Researcher: The target is a restriction endonuclease from Megamonas, possibly just one domain of it: MKTYIECKYWNSNKTIGREEIQKLAGAAMMDGVKNAIFITTSTYNENAFETARALNKNGFNINLWTTKDLLAFINK

The starting binder is a nanobody: QVQLQESGGGLVQAGGSLRLSCAASGSISSDFVYGWYRQAPGKQRELVAVIIGELIFYADSVKGRFTISRDNAKNTVYLQMDSLRPEDTAVYYCNAKSIGNPSLQYWGQGTQVTVSS

Predicted complex (target, then binder):
């Protein structure tokens, strides 16, 4: 099963918001893919989490990872 | 089926440099996380550096001295090791792990790095 992965590196305090999550979901949907992971070195605001939760109620599987999540995955 | 092959290890004096290469054969998708690990005799294997897409991480013990990079055209990951210390002595392993399918994980055979005082 294909999983979309988007990685964003930020050198600033900029947070990941709703728009970036919507773009990831849209790209996945166009290919019929419901599994997607966003990975960032920064943080997500509450609107990003709200958007992921709403998408997941509607059949997506959106995961928002930070650095900590990536490192936990690698150490498994 | 993917195979990883490390090269570039050897004996070097403290303060010196080495560049490790990890060549991947076979088909690898963009959802793989590449990492360098090391294991000294009698110790647990530890993470050294990780690269996926534009994201890079280093263990605190190597920050500022080691640089991980990737050449996608050659399907090869590098570890540039500068300012080497005797405590960097270990077998260095390349690892590739798929985020999309975590059961797909590959290890190289390892390359020995020995740093003399």
């Amino acid at each position: 099963m294909k999983t979309y992965i988007e990685c964003k590196y930020w050198n600033s305090n900029k947070t990941i918001g709703r728009e970036e999550i919507q773009k990831l979901a849209g790209a996945a949907m166009m290919d019929g893919v419901k599994n997607a992971i966003f990975i960032t070195t920064s943080t997500y605001n509450e609107n990003a989490f709200e958007t992921a939760r709403a998408l997941n109620k509607n059949g997506f599987n959106i995961n928002l990872w930070t650095t900590k999540d990536l490192l936990a995955f690698i150490n498994k | 089926q993917v195979q990883l092959q490390e090269s570039g290890g050897g004996l070097v004096q403290a303060g010196g440099s080495l560049r490790l290469s990890c060549a991947a054969s076979g088909s690898i998708s963009s959802d793989f996380v590449y990492g360098w690990y090391r294991q000294a005799p009698g110790k647990q294997r530890e993470l050294v550096a990780v690269i996926i897409g534009e994201l890079i991480f280093y263990a605190d013990s190597v920050k500022g001295r080691f640089t991980i990079s990737r050449d996608n055209a050659k399907n090869t990951v590098y570890l540039q090791m500068d300012s080497l210390r005797p405590e960097d002595t270990a077998v260095y392993y390349c690892n590739a792990k798929s985020i999309g399918n975590p059961s797909l994980q590959y290890w190289g055979q390892g390359t020995q790095v020995t740093v003399s005082s």

Where do they meet?

Modeller: On a largely hydrophobic target surface, where helical residues including Thr67, Leu70, Leu71, Phe73 and Ile74 lie beside strands carrying Ile5, Cys7, Ile37, Ile39 and Trp65. The nanobody contributes Val33 from CDR1, Val50, Ile52, Leu55 and Phe57 from CDR2, and Lys97, Ile99 and Pro102 from CDR3. Numbering is sequential along each chain, with no antibody scheme. All structures and binding effects here are computed, not measured in a laboratory.

Researcher: Are the nanobody substitutions Val33 to Ile, Phe57 to Leu and Ile99 to Leu favourable for binding?

Modeller: Yes, they are predicted to be favourable, and this becomes the current lead. The longer Ile33 keeps target Ile74 and adds Leu70 and Phe73. Leu57 preserves the contacts with target Thr67 and Leu71, while Leu99 trades target Ile5 for Ile37, keeping Trp65 and Phe73. Fuller hydrophobic coverage may explain the gain, though no substitution can be credited alone.

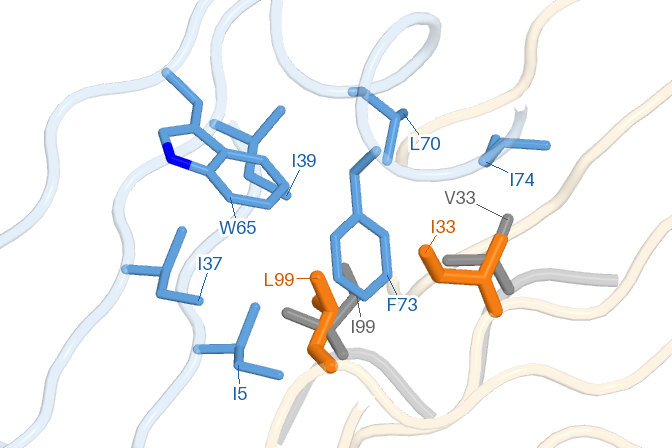
Ile99 to Leu and Val33 to Ile near target Ile37, Trp65, Phe73 and Ile74, with old side chains gray, new ones orange and target residues blue. Each close-up shows one of several predicted models, with close polar atoms joined by dashes; the text goes by what most predictions agree on, which may be fewer bonds.

Researcher: Any binding benefit from Ile52 to Leu with Leu57 to Gly?

Modeller: None. The pair is a large predicted liability, leaving no reliable binding arrangement. In the current lead, Ile52 meets target Cys7 and Leu57 covers target Thr67 and Leu71. Glycine removes that cover, which seems the likelier cause.

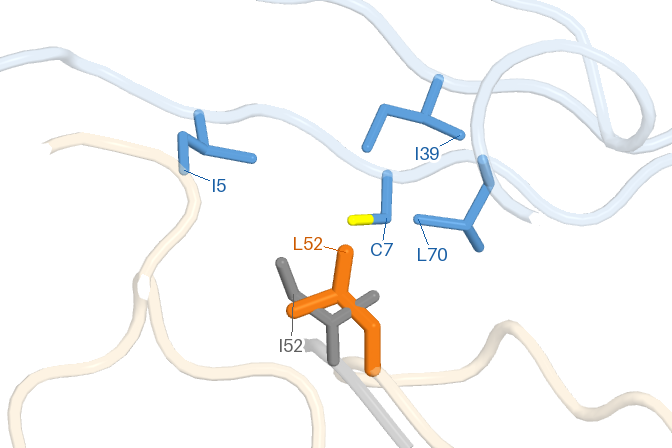
Ile52 to Leu near target Cys7 and Ile39.

Researcher: What happens if we go with Asp31 to Gly and Val50 to Asn?

Modeller: Predicted binding gets much weaker. Position 31 grazes target Ile5 either way. Asn50 still meets target Ile74, but sets a polar amide against hydrocarbon, probably a poor exchange for valine. Leu57 also slips from target Thr67 to Leu70.

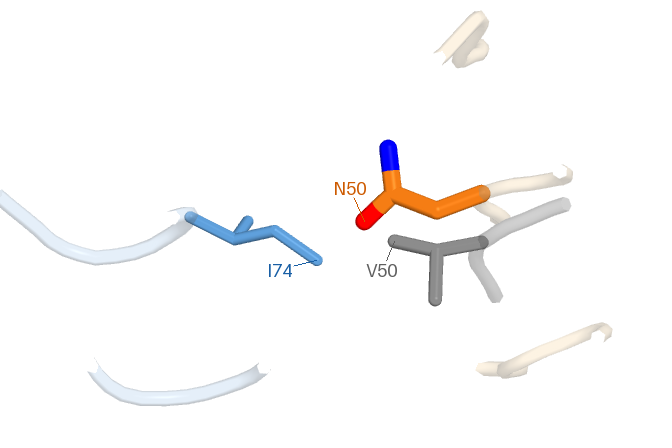
Val50 to Asn beside target Ile74.

Researcher: Rate Ile33 to Leu, Ile52 to Leu and Leu99 to Ala: helps, hurts or neutral?

Modeller: The step hurts, as modelled. Leu33 loses target Phe73, and Leu52 only brushes the strands around target Cys7. Ala99 keeps target Phe73 but cannot reach Ile37 or Trp65, so hydrophobic space probably goes unfilled.

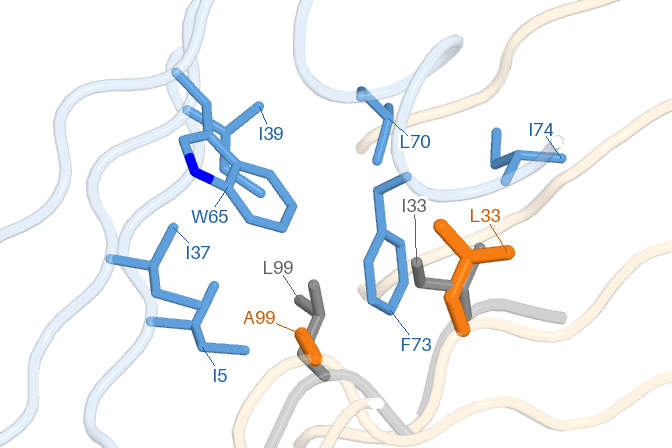
Leu99 to Ala and Ile33 to Leu near target Ile37, Trp65 and Phe73.

Researcher: Are Val50 to Thr, Leu57 to Gly and Ser98 to Gly favourable?

Modeller: No, they are predicted to be strongly unfavourable, and the complex becomes uncertain. Ser98 only skims target Phe73, so I suspect the other two: Thr50 brings a hydroxyl to the position facing target Ile74, and Gly57 offers nothing to target Thr67 or Leu71.

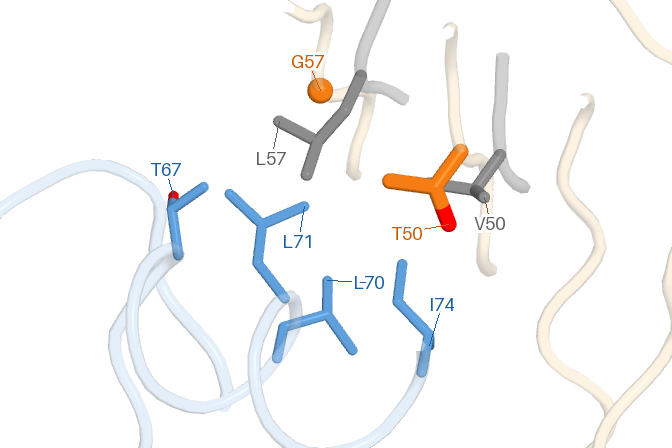
Leu57 to Gly and Val50 to Thr near target Thr67, Leu71 and Ile74.

Researcher: Any benefit from Ile52 to Trp with Pro102 to Leu?

Modeller: None, they are a predicted liability. Trp52 adds target Ile5 to Cys7, and Leu102 adds target Trp65 to Phe73. But Leu55 loses target Ile39 and Thr41, and Leu57 loses target Thr67. The added bulk may push CDR2 out of position.

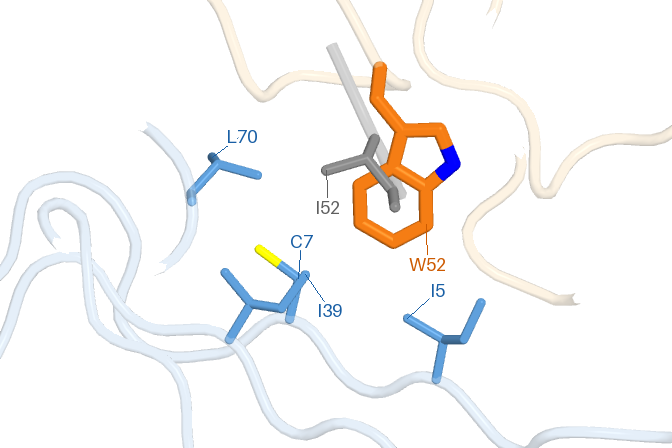
Ile52 to Trp near target Ile5 and Cys7.

Researcher: What happens with Ile52 to Leu, Leu57 to Ser and Leu99 to Met?

Modeller: Expected binding falls sharply, with no dependable placement of the nanobody. Methionine could plausibly still suit target Ile37, Trp65 and Phe73. Small, polar serine is a poorer replacement against target Leu71, and is my main suspect.

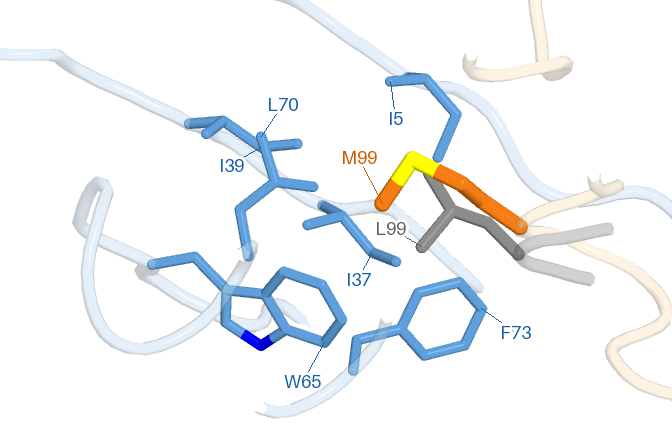
Leu99 to Met near target Ile37, Trp65 and Phe73.

Researcher: How do you rate Lys97 to Arg, Ser98 to Ala and Leu99 to Arg?

Modeller: They hurt badly in the prediction, which yields no credible complex. Lys97 normally lies against target Phe73 and hydrogen-bonds to its backbone, and arginine might fit differently. Arg99 looks more costly, bringing charge to the hydrophobic patch of target Ile37, Trp65 and Phe73.

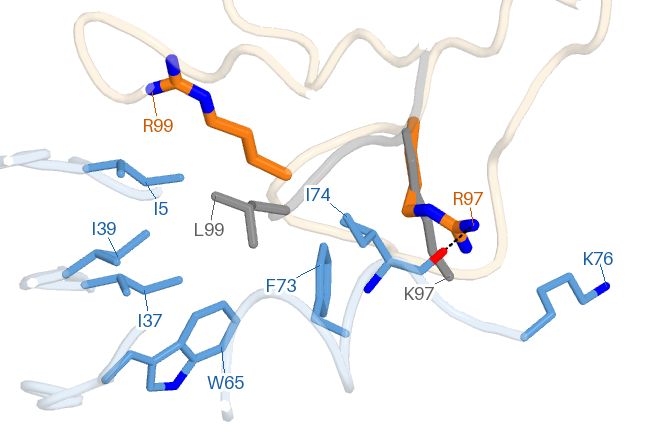
Leu99 to Arg and Lys97 to Arg near target Trp65, Phe73 and Lys76.

Researcher: Is Asp31 to Glu with Leu57 to Lys a favourable change?

Modeller: No, it is computed to be very unfavourable. Glu31 extends a faint contact with target Ile5 to Met1 and Thr3. Lys57 retains target Leu71 but loses Thr67, and its charge probably suits this helix face less than leucine does.

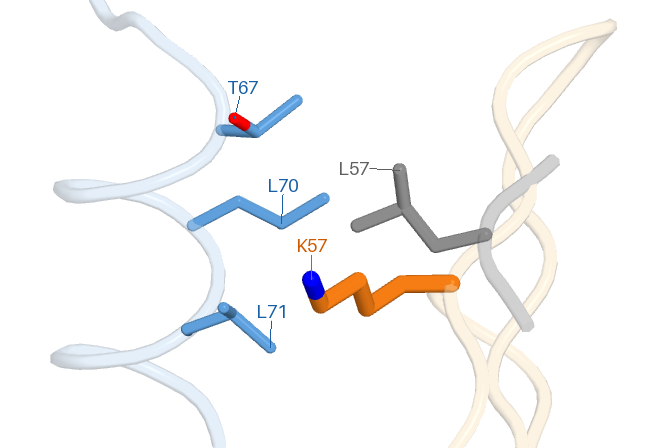
Leu57 to Lys near target Thr67 and Leu71.

Researcher: Any benefit from Asp31 to Leu and Ser98 to Gly?

Modeller: None, the pair is predicted to weaken binding. Leu31 loses even the light touch on target Ile5, and Gly98 still skims target Phe73. Phe32 picks up target Ile5, and Ser103 replaces Pro102 at target Phe73. These small shifts don't clearly explain the drop.

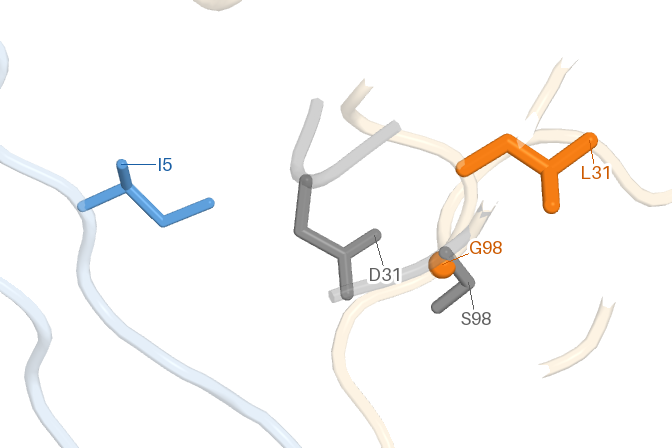
Ser98 to Gly and Asp31 to Leu, with target Ile5.

Researcher: What happens with Ser98 to Thr and Gly100 to Phe?

Modeller: Modelled binding gets far weaker. Thr98 remains marginal, while Phe100 rests against target Thr3 and Ile5, where glycine only grazed Thr3. However, Lys97 loses both its packing and its hydrogen bond with target Phe73, suggesting a costly rearrangement of CDR3.

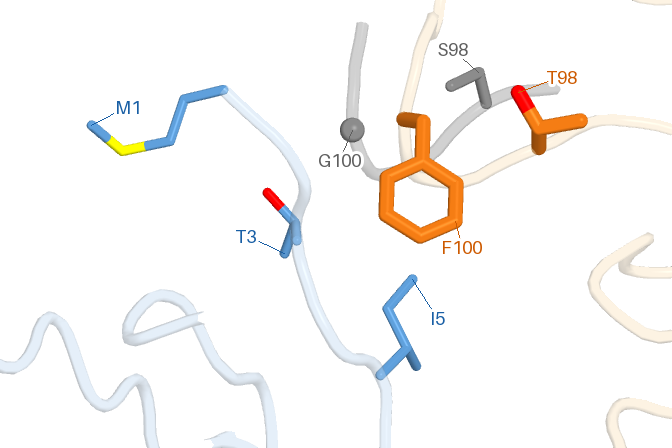
Gly100 to Phe and Ser98 to Thr near target Thr3 and Ile5.

Researcher: Does Gly53 to Gln with Ile56 to Thr help or hurt?

Modeller: It is predicted to help, and becomes the current lead. Neither CDR2 position had a lasting contact, and Thr56 gains none. Gln53 now lies against target Ile5 and Cys7 and hydrogen-bonds to the Ile5 backbone. Satisfying an exposed strand backbone is a plausible reason, although the substitutions come together.

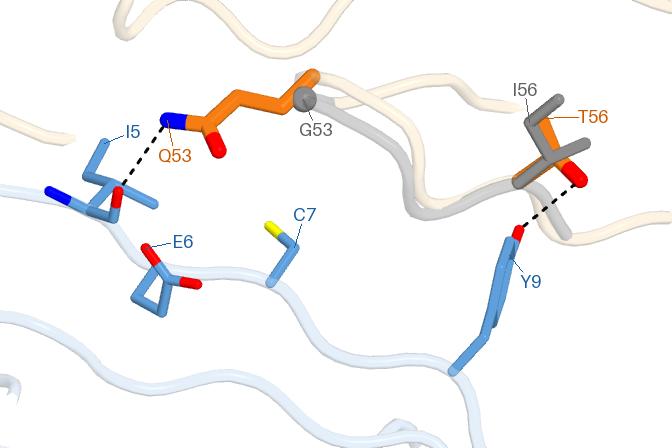
Gly53 to Gln and Ile56 to Thr near target Ile5, Cys7 and Tyr9.

Researcher: Are Asp31 to Asn and Asn101 to Gly favourable?

Modeller: Yes, the prediction is favourable, so both join the current lead. Asn31 keeps the contact that Asp31 now has with target Ile5 and adds a hydrogen bond to the target Thr3 backbone. Its amide can donate such a bond, unlike a carboxylate, which may be the advantage. Position 101 goes from no lasting contact to brushing target Met1, and Pro102 leaves target Phe73.

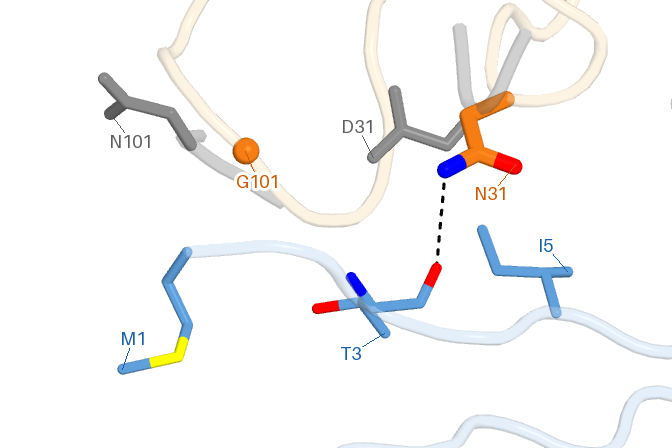
Asp31 to Asn and Asn101 to Gly near target Met1, Thr3 and Ile5.

Researcher: Any benefit from Ile52 to Leu with Gly101 to His?

Modeller: None, it is an expected liability. Both positions keep their contacts, with target Cys7 and, faintly, Met1. But Gln53 loses its packing against target Ile5 and a hydrogen bond that the current lead makes to the target Cys7 backbone, while Leu55 loses target Thr41. The cost may therefore be indirect.

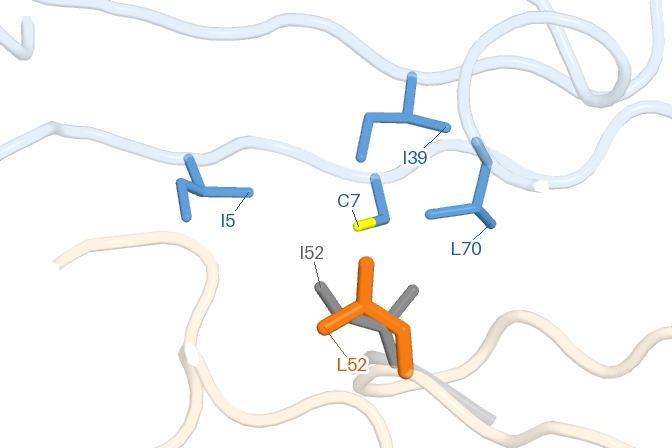
Ile52 to Leu beside target Ile5, Cys7 and Ile39.

Researcher: What happens with Leu55 to Glu, Lys97 to Arg and Leu99 to Asp?

Modeller: Predicted binding gets much weaker, and no trustworthy arrangement emerges. In the current lead, Leu55 nestles among target Cys7, Ile39, Thr40 and Thr41, and Leu99 among target Ile5, Ile37, Trp65 and Phe73. Burying carboxylates there is probably expensive. The part played by Arg97 is unresolved.

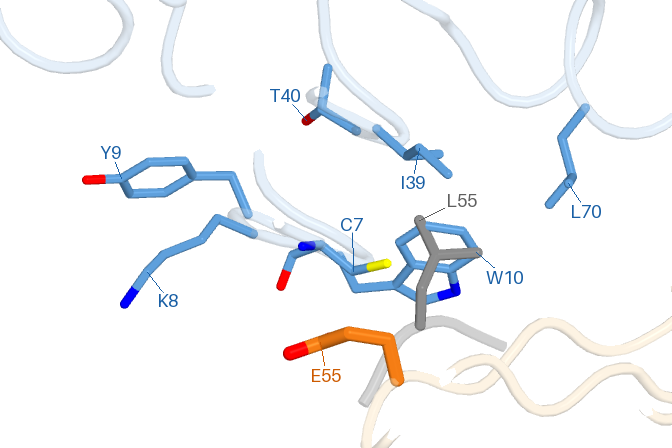
Leu55 to Glu near target Cys7, Ile39 and Thr40.

Researcher: What is your rating for Ile52 to Phe, Thr56 to Tyr and Leu57 to Phe?

Modeller: They hurt greatly, as computed. Phe52 spreads from target Cys7 to Ile5, Ile39 and Leu70, Phe57 adds target Leu70, and position 56 still grazes target Tyr9. Glu54 gains a backbone hydrogen bond there, but Asn31 and Gln53 lose theirs to target Thr3 and Ile5. As with Trp52, bulk may displace useful neighbours.

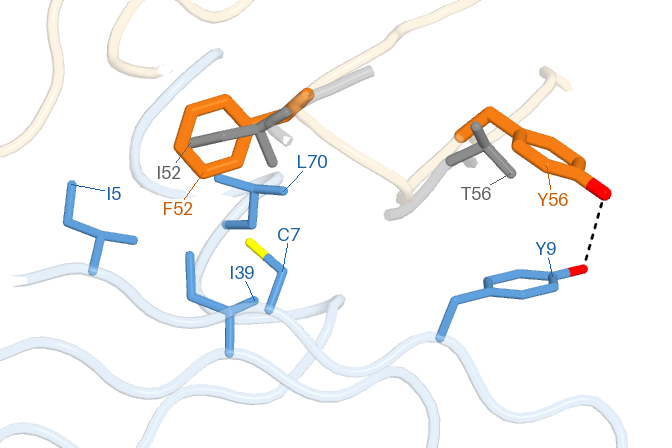
Ile52 to Phe and Thr56 to Tyr near target Ile5, Cys7, Tyr9 and Ile39.

Researcher: Is Tyr34 to Leu with Ile52 to Leu favourable?

Modeller: It is predicted to be neutral, and the current lead stays. Position 34 has no lasting contact either way, and Leu52 meets target Cys7 just as isoleucine does. Leu52 thus seems tolerated, pointing to its companions, including His101, in the earlier losses.

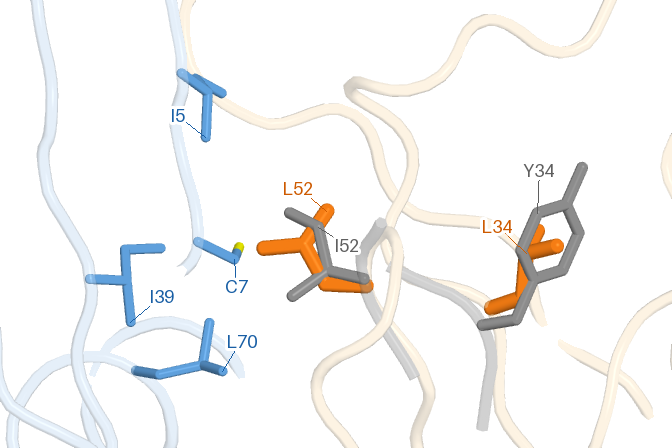
Ile52 to Leu and Tyr34 to Leu, with target Cys7 and Ile39.

Researcher: Any benefit from Asn31 to Tyr, Leu55 to Tyr and Leu57 to Ile?

Modeller: None, they are a major predicted liability. Tyr31 touches target Thr3 and Ile5 but forfeits the hydrogen bond. Tyr55 bonds to the target Cys7 backbone, while Gln53 loses that bond, and it abandons target Ile39, Thr40 and Thr41. Ile57 exchanges target Thr67 and Leu71 for Leu70. Shape appears to matter as well as hydrophobicity.

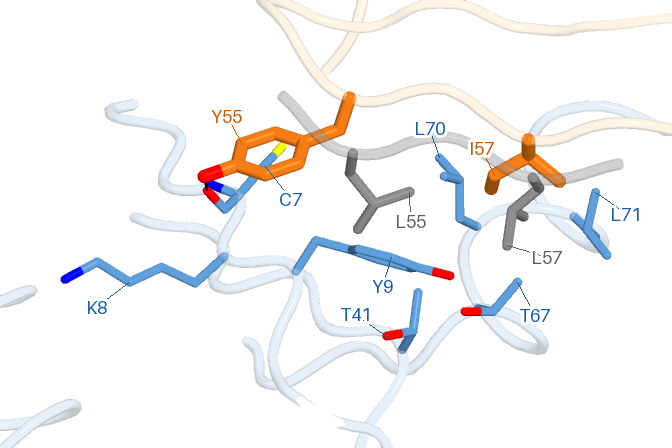
Leu55 to Tyr and Leu57 to Ile near target Cys7, Thr41, Thr67 and Leu71.

Researcher: What happens with Phe32 to Trp and Ser103 to Asp?

Modeller: Very little. Predicted binding is roughly unchanged, and neither is kept. Neither position holds a lasting contact, before or after. Lys97 gains target Ile74 but loses its hydrogen bonds to the backbone of target Phe73 and Lys76, so those bonds may be dispensable.

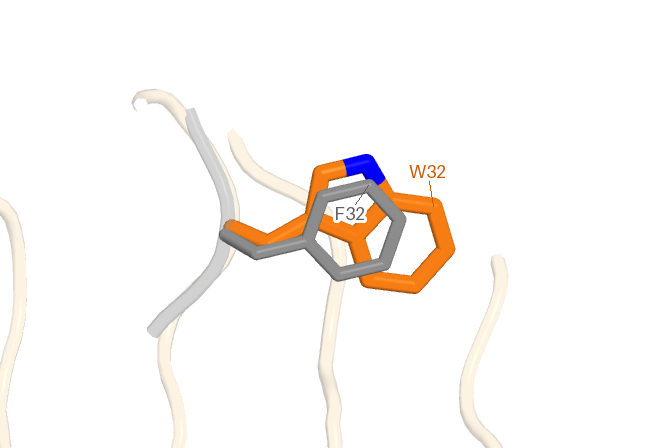
Phe32 to Trp, with no target residue close enough to draw.

Researcher: Which design comes out best overall?

Modeller: The current lead, carrying Asn31, Ile33, Gln53, Thr56, Leu57, Leu99 and Gly101. Its predicted binding is far better than the start's, although its interface is modelled with only moderate confidence. Its sequence is: QVQLQESGGGLVQAGGSLRLSCAASGSISSNFIYGWYRQAPGKQRELVAVIIQELTLYADSVKGRFTISRDNAKNTVYLQMDSLRPEDTAVYYCNAKSLGGPSLQYWGQGTQVTVSS

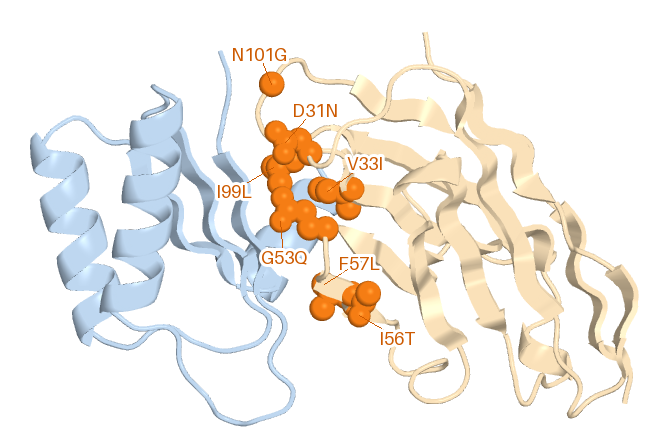
The whole final complex, with the target pale blue, the nanobody pale orange and side chains that differ from the start as orange spheres.

Researcher: So what does this target want from a binder?

Modeller: The predictions favour a hydrophobic centre of medium-sized side chains. Nanobody Ile33, Val50 and Leu57 cover the target helix from Thr67 to Ile74. Isoleucine or leucine at 52 meets target Cys7, Leu55 sits by target Ile39 and Thr41, and Leu99 fills the patch around target Ile37, Trp65 and Phe73, with Lys97 alongside. At the edge, they favour neutral amides, Asn31 and Gln53, bonding to the target backbone at Thr3, Ile5 and Cys7.

Most substitutions come in groups, so individual blame is inferred. Still, the predictions argue against charge at 55, 57 or 99, polar residues at 50, very small side chains at 57 or 99, and aromatic bulk at 52, 55 or 100. Extra contacts are not favoured when they displace those already holding the interface.